The target is protein FAM136A from Cicadellinae.

Target sequence: MEGYKRDEIQNAYEKQVNYIDKMYLRDIKKDMFECSAKCCENKTASVEEVNYCVDKCSAKYQEAHNYCINEFKNYQHRLQRCVSECNDAAKDRLGAQTSNAEVEAASKMFEDCARICIDKHVDLLPQFAKNVQEVLRQKMATNKVKPG

Starting minibinder: MKKKLTPAQKKFRKAVEDVVMFLLEQFVMMMDLLSSGFFDNKEVKEDIKEDLEELLEFVDSNDE

This is the structural model for those sequences.
Amino acid sequence: MEGYKRDEIQNAYEKQVNYIDKMYLRDIKKDMFECSAKCCENKTASVEEVNYCVDKCSAKYQEAHNYCINEFKNYQHRLQRCVSECNDAAKDRLGAQTSNAEVEAASKMFEDCARICIDKHVDLLPQFAKNVQEVLRQKMATNKVKPG
Amino acid sequence: MKKKLTPAQKKFRKAVEDVVMFLLEQFVMMMDLLSSGFFDNKEVKEDIKEDLEELLEFVDSNDE
């Protein structure tokens, strides 16, 4: 895997994550910090009241963040299942009596299969990211937390 | 103790290990880009690492 499109694949992932942050998560985080700063301006509130206020300001960011993390985890699990199937298929070619040539052929089959899994999931990444963005857009449309 | 891996078996194990490391590195990078002072994403990174490491255990233990 070293040298296999490493920079291209890394750039593809970074592009989508940065875009989701720049267009959606960063604004929600900004709103959380502004809301929290207003909580701290209340000089007559108890410590408990300020902490409660800040906790309420954080709820929408936590929800959006956790949604994104879970969706990337699900995307990663799909990729891992694909690779796991490659591993199983390669091992199925290894019987009780296995020559070095057969092991090398299984190794090459695994590598080729794993590269296909990676390429397929990288190709799906923009559509996956768009689906995530649509849900985040809906959350932003209803995400006006303004504690008093 | 039971380390009777041929050069070909070592090559196969290495191929799986390289893919595991590649997938883990990319996921960790994504989680770190999404991290903040409030969320370090350690739990999800460890969950994915454990899942990926099972591929290595299956390779190591499946010598029969």

All structures and outcomes here were computed, and none was checked by experiment.

The first variant made the binder mutations Q9→E + V44→M + L55→M. Q9, on helix 1, had grazed the target's V103, while on helix 2, V44 had rested against target I69 and K73, and L55 against S84. Compared with the starting design, which served as the reference, the variant was computed to be unfavorable. E9 settled against target V103 and M55 shifted to V83, but M44 made no steady contact. Losing the valine's fit may have outweighed those gains.

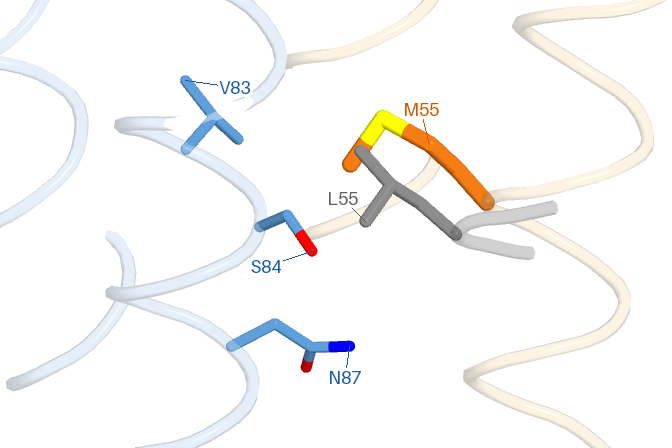
L55→M near target V83, S84 and N87, with the old side chain in gray, the new one in orange and target residues in blue. The close-ups each come from a single predicted structure, whose polar contacts are dashed; the text follows the consensus of the predictions, so the two can differ.

Next came V44→M + I48→V + F58→S, all on helix 2. The original residues had touched target I69 and K73, Q76 and Q80, and K91, respectively. The computed effect was unfavorable. M44 kept both partners this time, and S58 hydrogen-bonded to target N87 and, through the backbone, to K91. However, the shorter V48 no longer reached target Q80, and binder N41 lost its hydrogen bond to target H65. Either loss could have contributed.

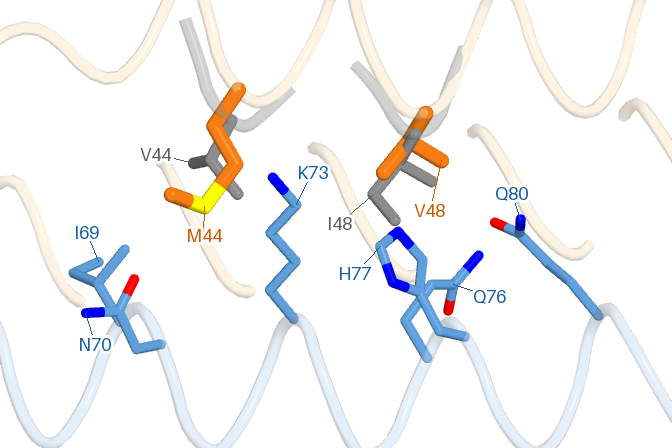
I48→V and V44→M beside target I69, K73, Q76 and Q80.

K11→E + F12→T + L23→P changed helix 1. K11 had only brushed target S107, but F12 had nestled among A90, K91, L94, A106, S107 and F110, and L23 had met target L79, V83 and I118. This variant was computed to be strongly unfavorable, and it could not be placed on the target with confidence. Threonine has far less nonpolar surface than phenylalanine, and proline disrupts helices, so both the packing and the helix supporting it probably suffered.

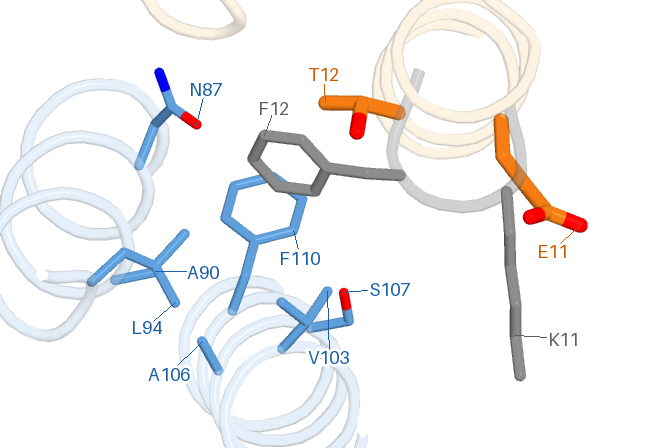
F12→T and K11→E, shown with target A90, L94, A106, S107 and F110.

In D40→K + V44→M, a loop aspartate with no steady target partner was replaced along with the valine lying against target I69 and K73. The pair came out strongly unfavorable in the prediction. K40 found no partner either, and M44 retained only I69. The charge reversal may have disturbed the loop, though the contacts did not explain so large a drop.

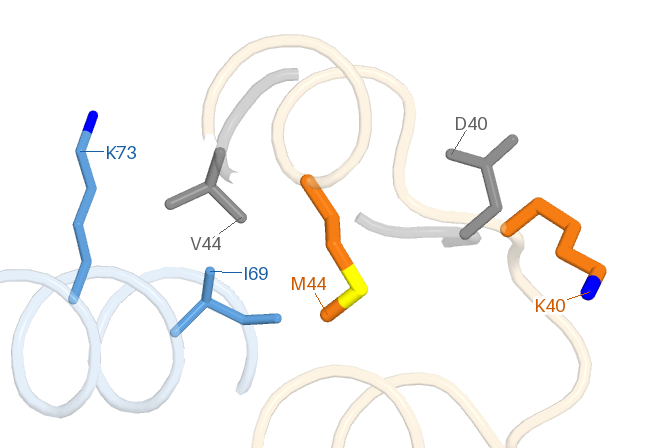
V44→M and D40→K, with target I69 and K73.

Another variant combined F12→I + A15→Q + D47→P. F12 had filled the target patch around A90 and F110, A15 had touched target E111, and D47 had formed a salt bridge with target K73. The result was computed to be highly unfavorable. I12 sat against target L94, V103, A106 and S107, giving up A90, K91 and F110. Q15 gained a hydrogen bond to target S107 and contact with F110, while P47 lost the salt bridge. A less completely filled patch and a proline in helix 2 were both plausible costs.

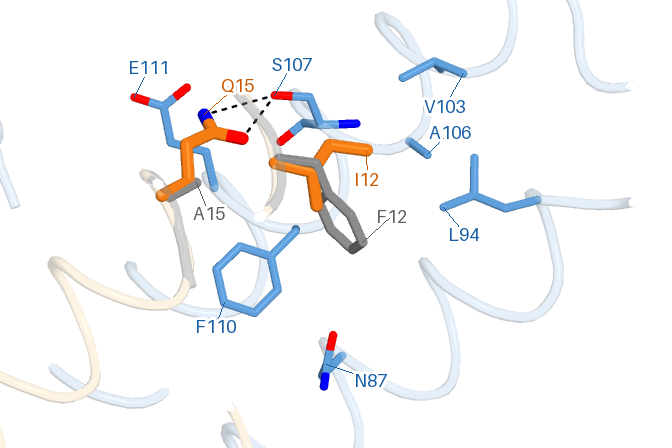
F12→I and A15→Q among target L94, V103, S107, F110 and E111.

M30→L + V44→M altered a helix 1 methionine that had touched target Y13, V17 and F72, together with the valine beside I69 and K73. The calculation rated this strongly unfavorable. L30 kept the target's aromatic Y13 and F72 but lost V17, and M44 held only I69. V44→M had now appeared in several unfavorable variants, which made it a suspect, although it had never been tested alone.

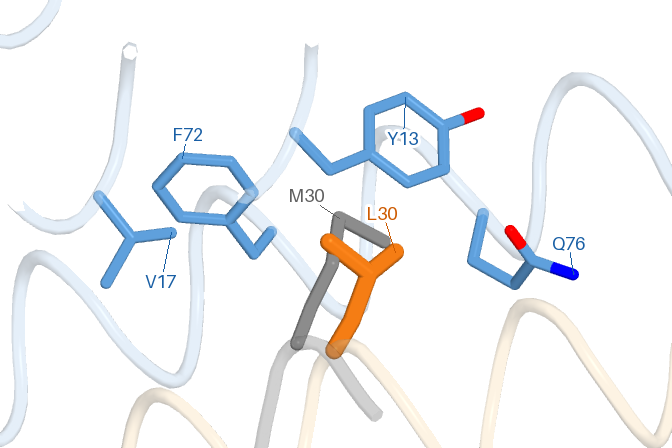
M30→L beside target Y13, V17, F72 and Q76.

The same leucine appeared in M30→L + D47→E + D51→E. M30 had lain against target Y13, V17 and F72, while on helix 2, D47 had paired with target K73 and D51 had hydrogen-bonded to H77. This combination was computed to be favorable and became the reference, carrying all three mutations forward. L30 again touched target Y13 and F72, E47 preserved the salt bridge, and E51 hydrogen-bonded to both H77 and Q80. Glutamate carries aspartate's charge on a side chain one carbon longer, and that reach probably suited this polar stretch of the target. The leucine was evidently tolerable in this company.

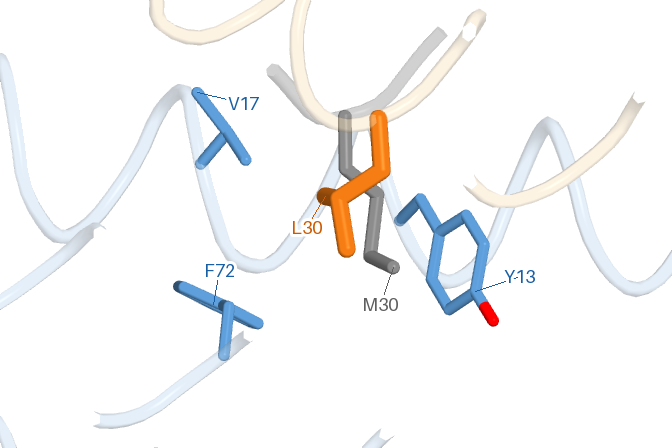
M30→L with target Y13, V17 and F72.

L33→F + N41→S replaced a helix 1 leucine lying against target Y13, E14 and V17, and a loop asparagine that had hydrogen-bonded to target H65 and touched I69. Against the new reference, the prediction was unfavorable. The phenylalanine kept the leucine's partners without adding any, and S41 had no lasting contact. Serine may have been too short to do the asparagine's job.

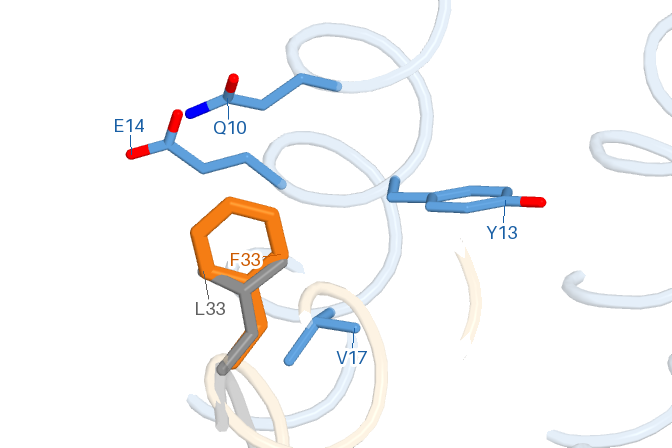
L33→F next to target Q10, Y13, E14 and V17.

S36→T + F58→Y + V59→I involved residues with only glancing contacts: S36 in the loop with target K29 and Y61, and on helix 2, F58 with target D88 and K91, and V59 with N87 and K91. The variant was computed to be unfavorable. T36 leaned on target Y61 and I59 on N87, while Y58 remained marginal. Elsewhere, binder F12 lost target A106. These modest shifts offered no clear explanation.

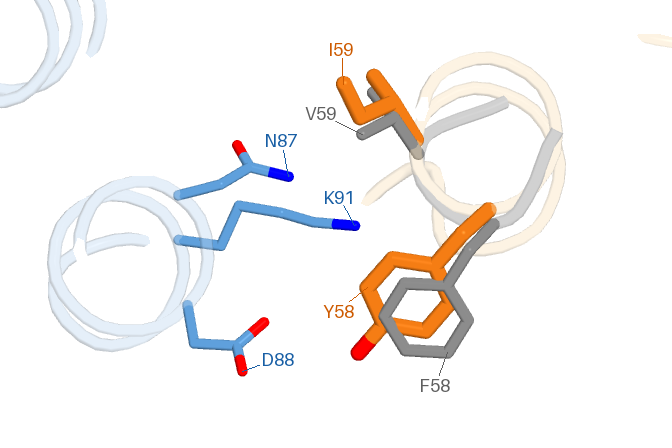
F58→Y and V59→I near target N87, D88 and K91.

On helix 1, A15→S + E25→A changed the alanine beside target E111 and the glutamate that had formed a salt bridge with target R6. The computed outcome was strongly unfavorable. S15 hydrogen-bonded to target S107 and E111 and touched F110, but A25 hardly reached R6. The lost charge pair was a likely cost, and new hydrogen bonds need not compensate, since polar groups give up bonds to water to form them.

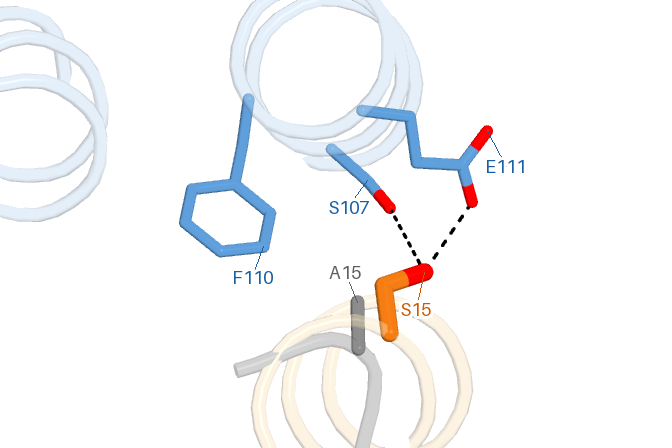
A15→S beside target S107, F110 and E111.

F22→D + M31→Y also fell on helix 1, where F22 had rested against target R6, I9 and I118, and M31 against I69. Together they were computed to be very unfavorable. D22 formed a salt bridge with target R6 but left the isoleucines behind, while Y31 kept I69 and hydrogen-bonded to the backbone of target K73. This suggested that covering the nonpolar surface opposite position 22 mattered more than adding a charge pair.

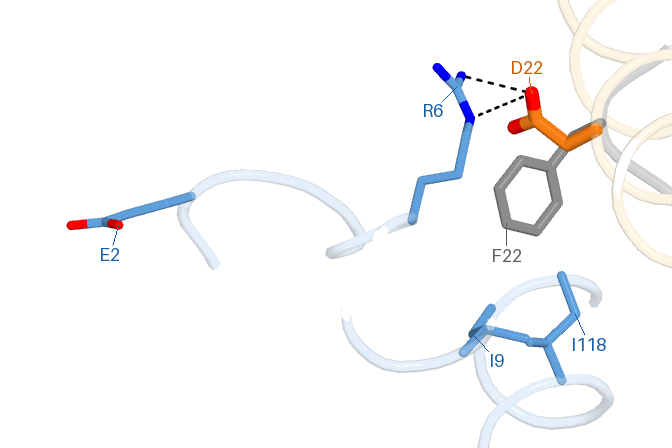
F22→D among target E2, R6, I9 and I118.

In M29→I + F38→Y, the helix 1 methionine had touched target Q10 and Y13, and the loop phenylalanine had touched target M32. The prediction was strongly unfavorable. I29 kept only Q10, whereas Y38 reached target M32 and F33. Binder N41 also lost its hydrogen bond to target H65. Isoleucine branches close to the backbone and may have fitted poorly where the flexible methionine had extended to Y13.

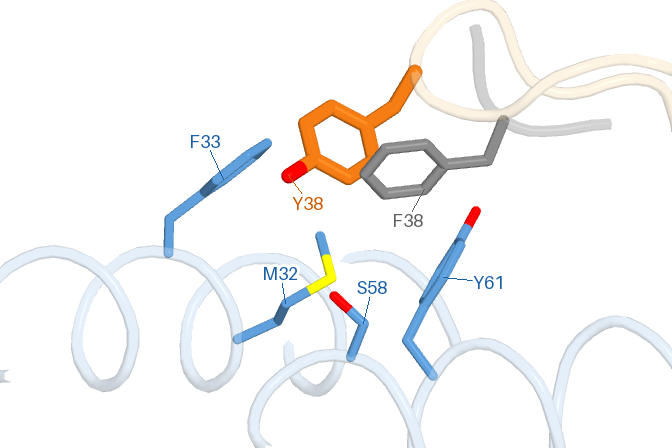
F38→Y with target M32, F33 and Y61.

F38→M + L52→T exchanged that same loop residue beside target M32, plus a helix 2 leucine that had leaned on target Q80. This pair was computed to be highly unfavorable. Neither new side chain held a steady target contact. Threonine is shorter, more polar and less suited to a helix than leucine, so position 52 was a plausible source of the damage.

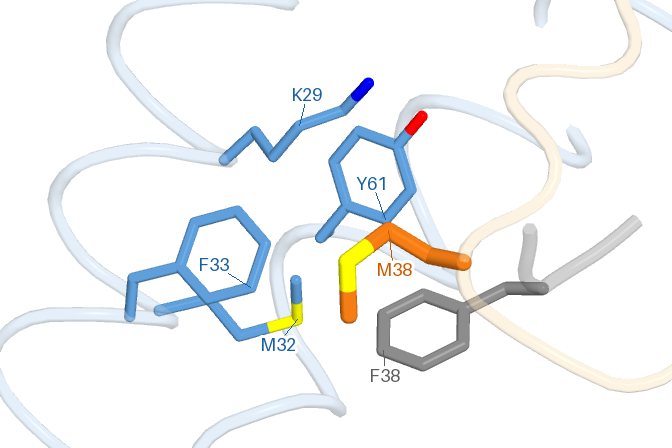
F38→M near target K29, M32, F33 and Y61.

F38→N + F58→S replaced two phenylalanines, the first against target M32 and the second just skimming D88 and K91. The change was computed to be favorable, and both mutations joined the reference. N38 had no steady partner, but nearby binder S36 now hydrogen-bonded to target K29 and Y61. S58 made a hydrogen bond to target N87 and a backbone one to K91. Polar contacts probably suited these edges better than lightly engaged rings. The same serine bonds had appeared in an unfavorable variant with V44→M + I48→V, so they did not guarantee a gain.

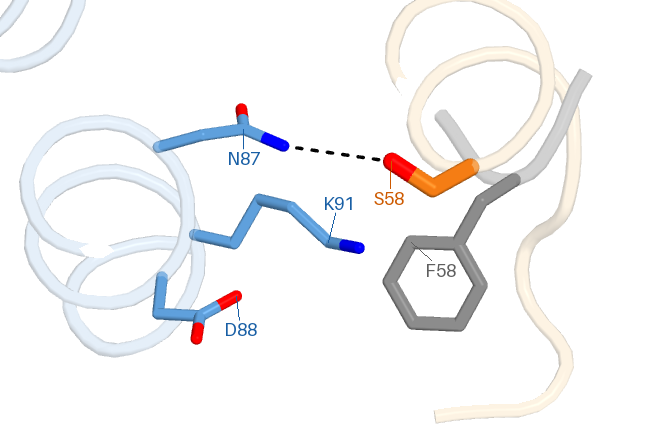
F58→S beside target N87, D88 and K91.

M29→F + N62→K changed the methionine against target Q10 and Y13, along with a tail residue that had no steady target contact. The computed effect was about neutral, and the reference stayed in place. F29 kept the methionine's partners, K62 remained unengaged, and binder Q26 gained a hydrogen bond to target Q10. The ring apparently covered this surface about as well as methionine did.

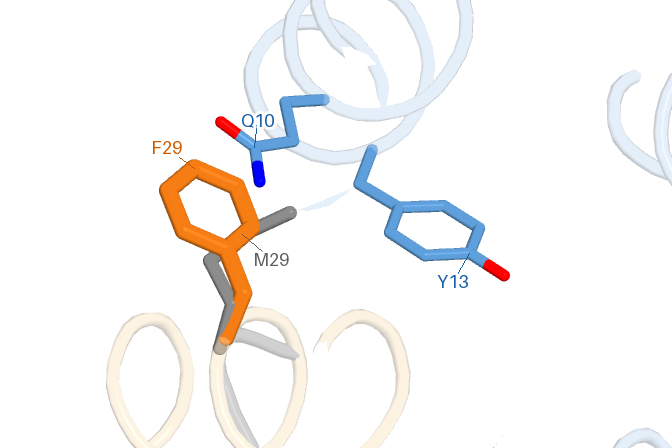
M29→F against target Q10 and Y13.

With Q9→H + L33→R + L52→K, the replaced residues were a glutamine grazing target V103, a leucine against Y13, E14 and V17, and a leucine against Q80. The set came out strongly unfavorable in the calculation. H9 stayed peripheral, R33 formed a salt bridge with target E14 but lost Y13 and V17, and K52 made no steady contact. As at position 22, a new charge pair seemed a poor substitute for nonpolar packing.

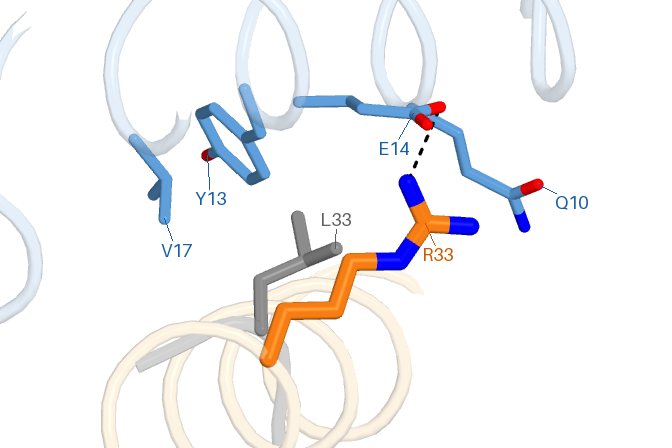
L33→R near target Q10, Y13, E14 and V17.

M29→F + L34→A + V44→M revisited the methionine by target Q10 and Y13 and the valine by I69 and K73. It also changed L34 on helix 1, which had sat among target V17, I69 and F72 with a backbone hydrogen bond to H65. The variant was computed to be strongly unfavorable. F29 added target E14, but A34 kept only the backbone bond and M44 scarcely reached I69. Since M29→F had been tolerated before, the thinner packing at positions 34 and 44 was the likelier cause.

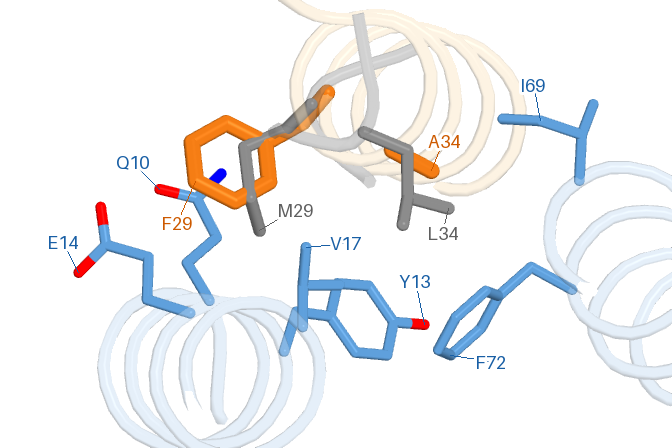
L34→A and M29→F with target Q10, Y13, E14, V17, I69 and F72.

The best design overall carried M30→L + F38→N + D47→E + D51→E + F58→S. It was computed to be favorable relative to the start, with a confidently predicted interface.

Final sequence: MKKKLTPAQKKFRKAVEDVVMFLLEQFVMLMDLLSSGNFDNKEVKEEIKEELEELLESVDSNDE

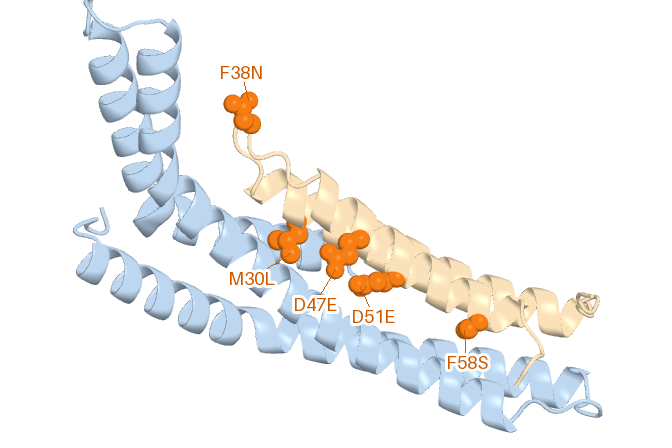
The whole final complex, with the target in pale blue, the binder in pale orange and side chains that differ from the start as orange spheres.

Against this target, the predictions favored a long nonpolar face on binder helix 1, although mutations always came in groups and each position's role is an inference. That face had F12 in the target patch around A90 and F110, V19 and L23 by target V83, and F22 over target I9 and I118. It continued with methionine or phenylalanine at 29 and leucines at 30, 33 and 34, together covering target Y13, V17, I69 and F72. On helix 2, the preferred designs kept a compact valine at 44, with I48 and L52 against target Q80.

Around that core, the predictions favored polar side chains that reached a partner. From binder to target, these were E25 to R6, E47 to K73, E51 to H77 and Q80, N41 to H65, S36 to K29 and Y61, and S58 to N87. Position 38 did not need an aromatic ring. The predictions disfavored variants that put proline in a helix or methionine at 44, removed an existing salt bridge, or swapped well-packed nonpolar residues for small or charged ones, even when a new salt bridge formed.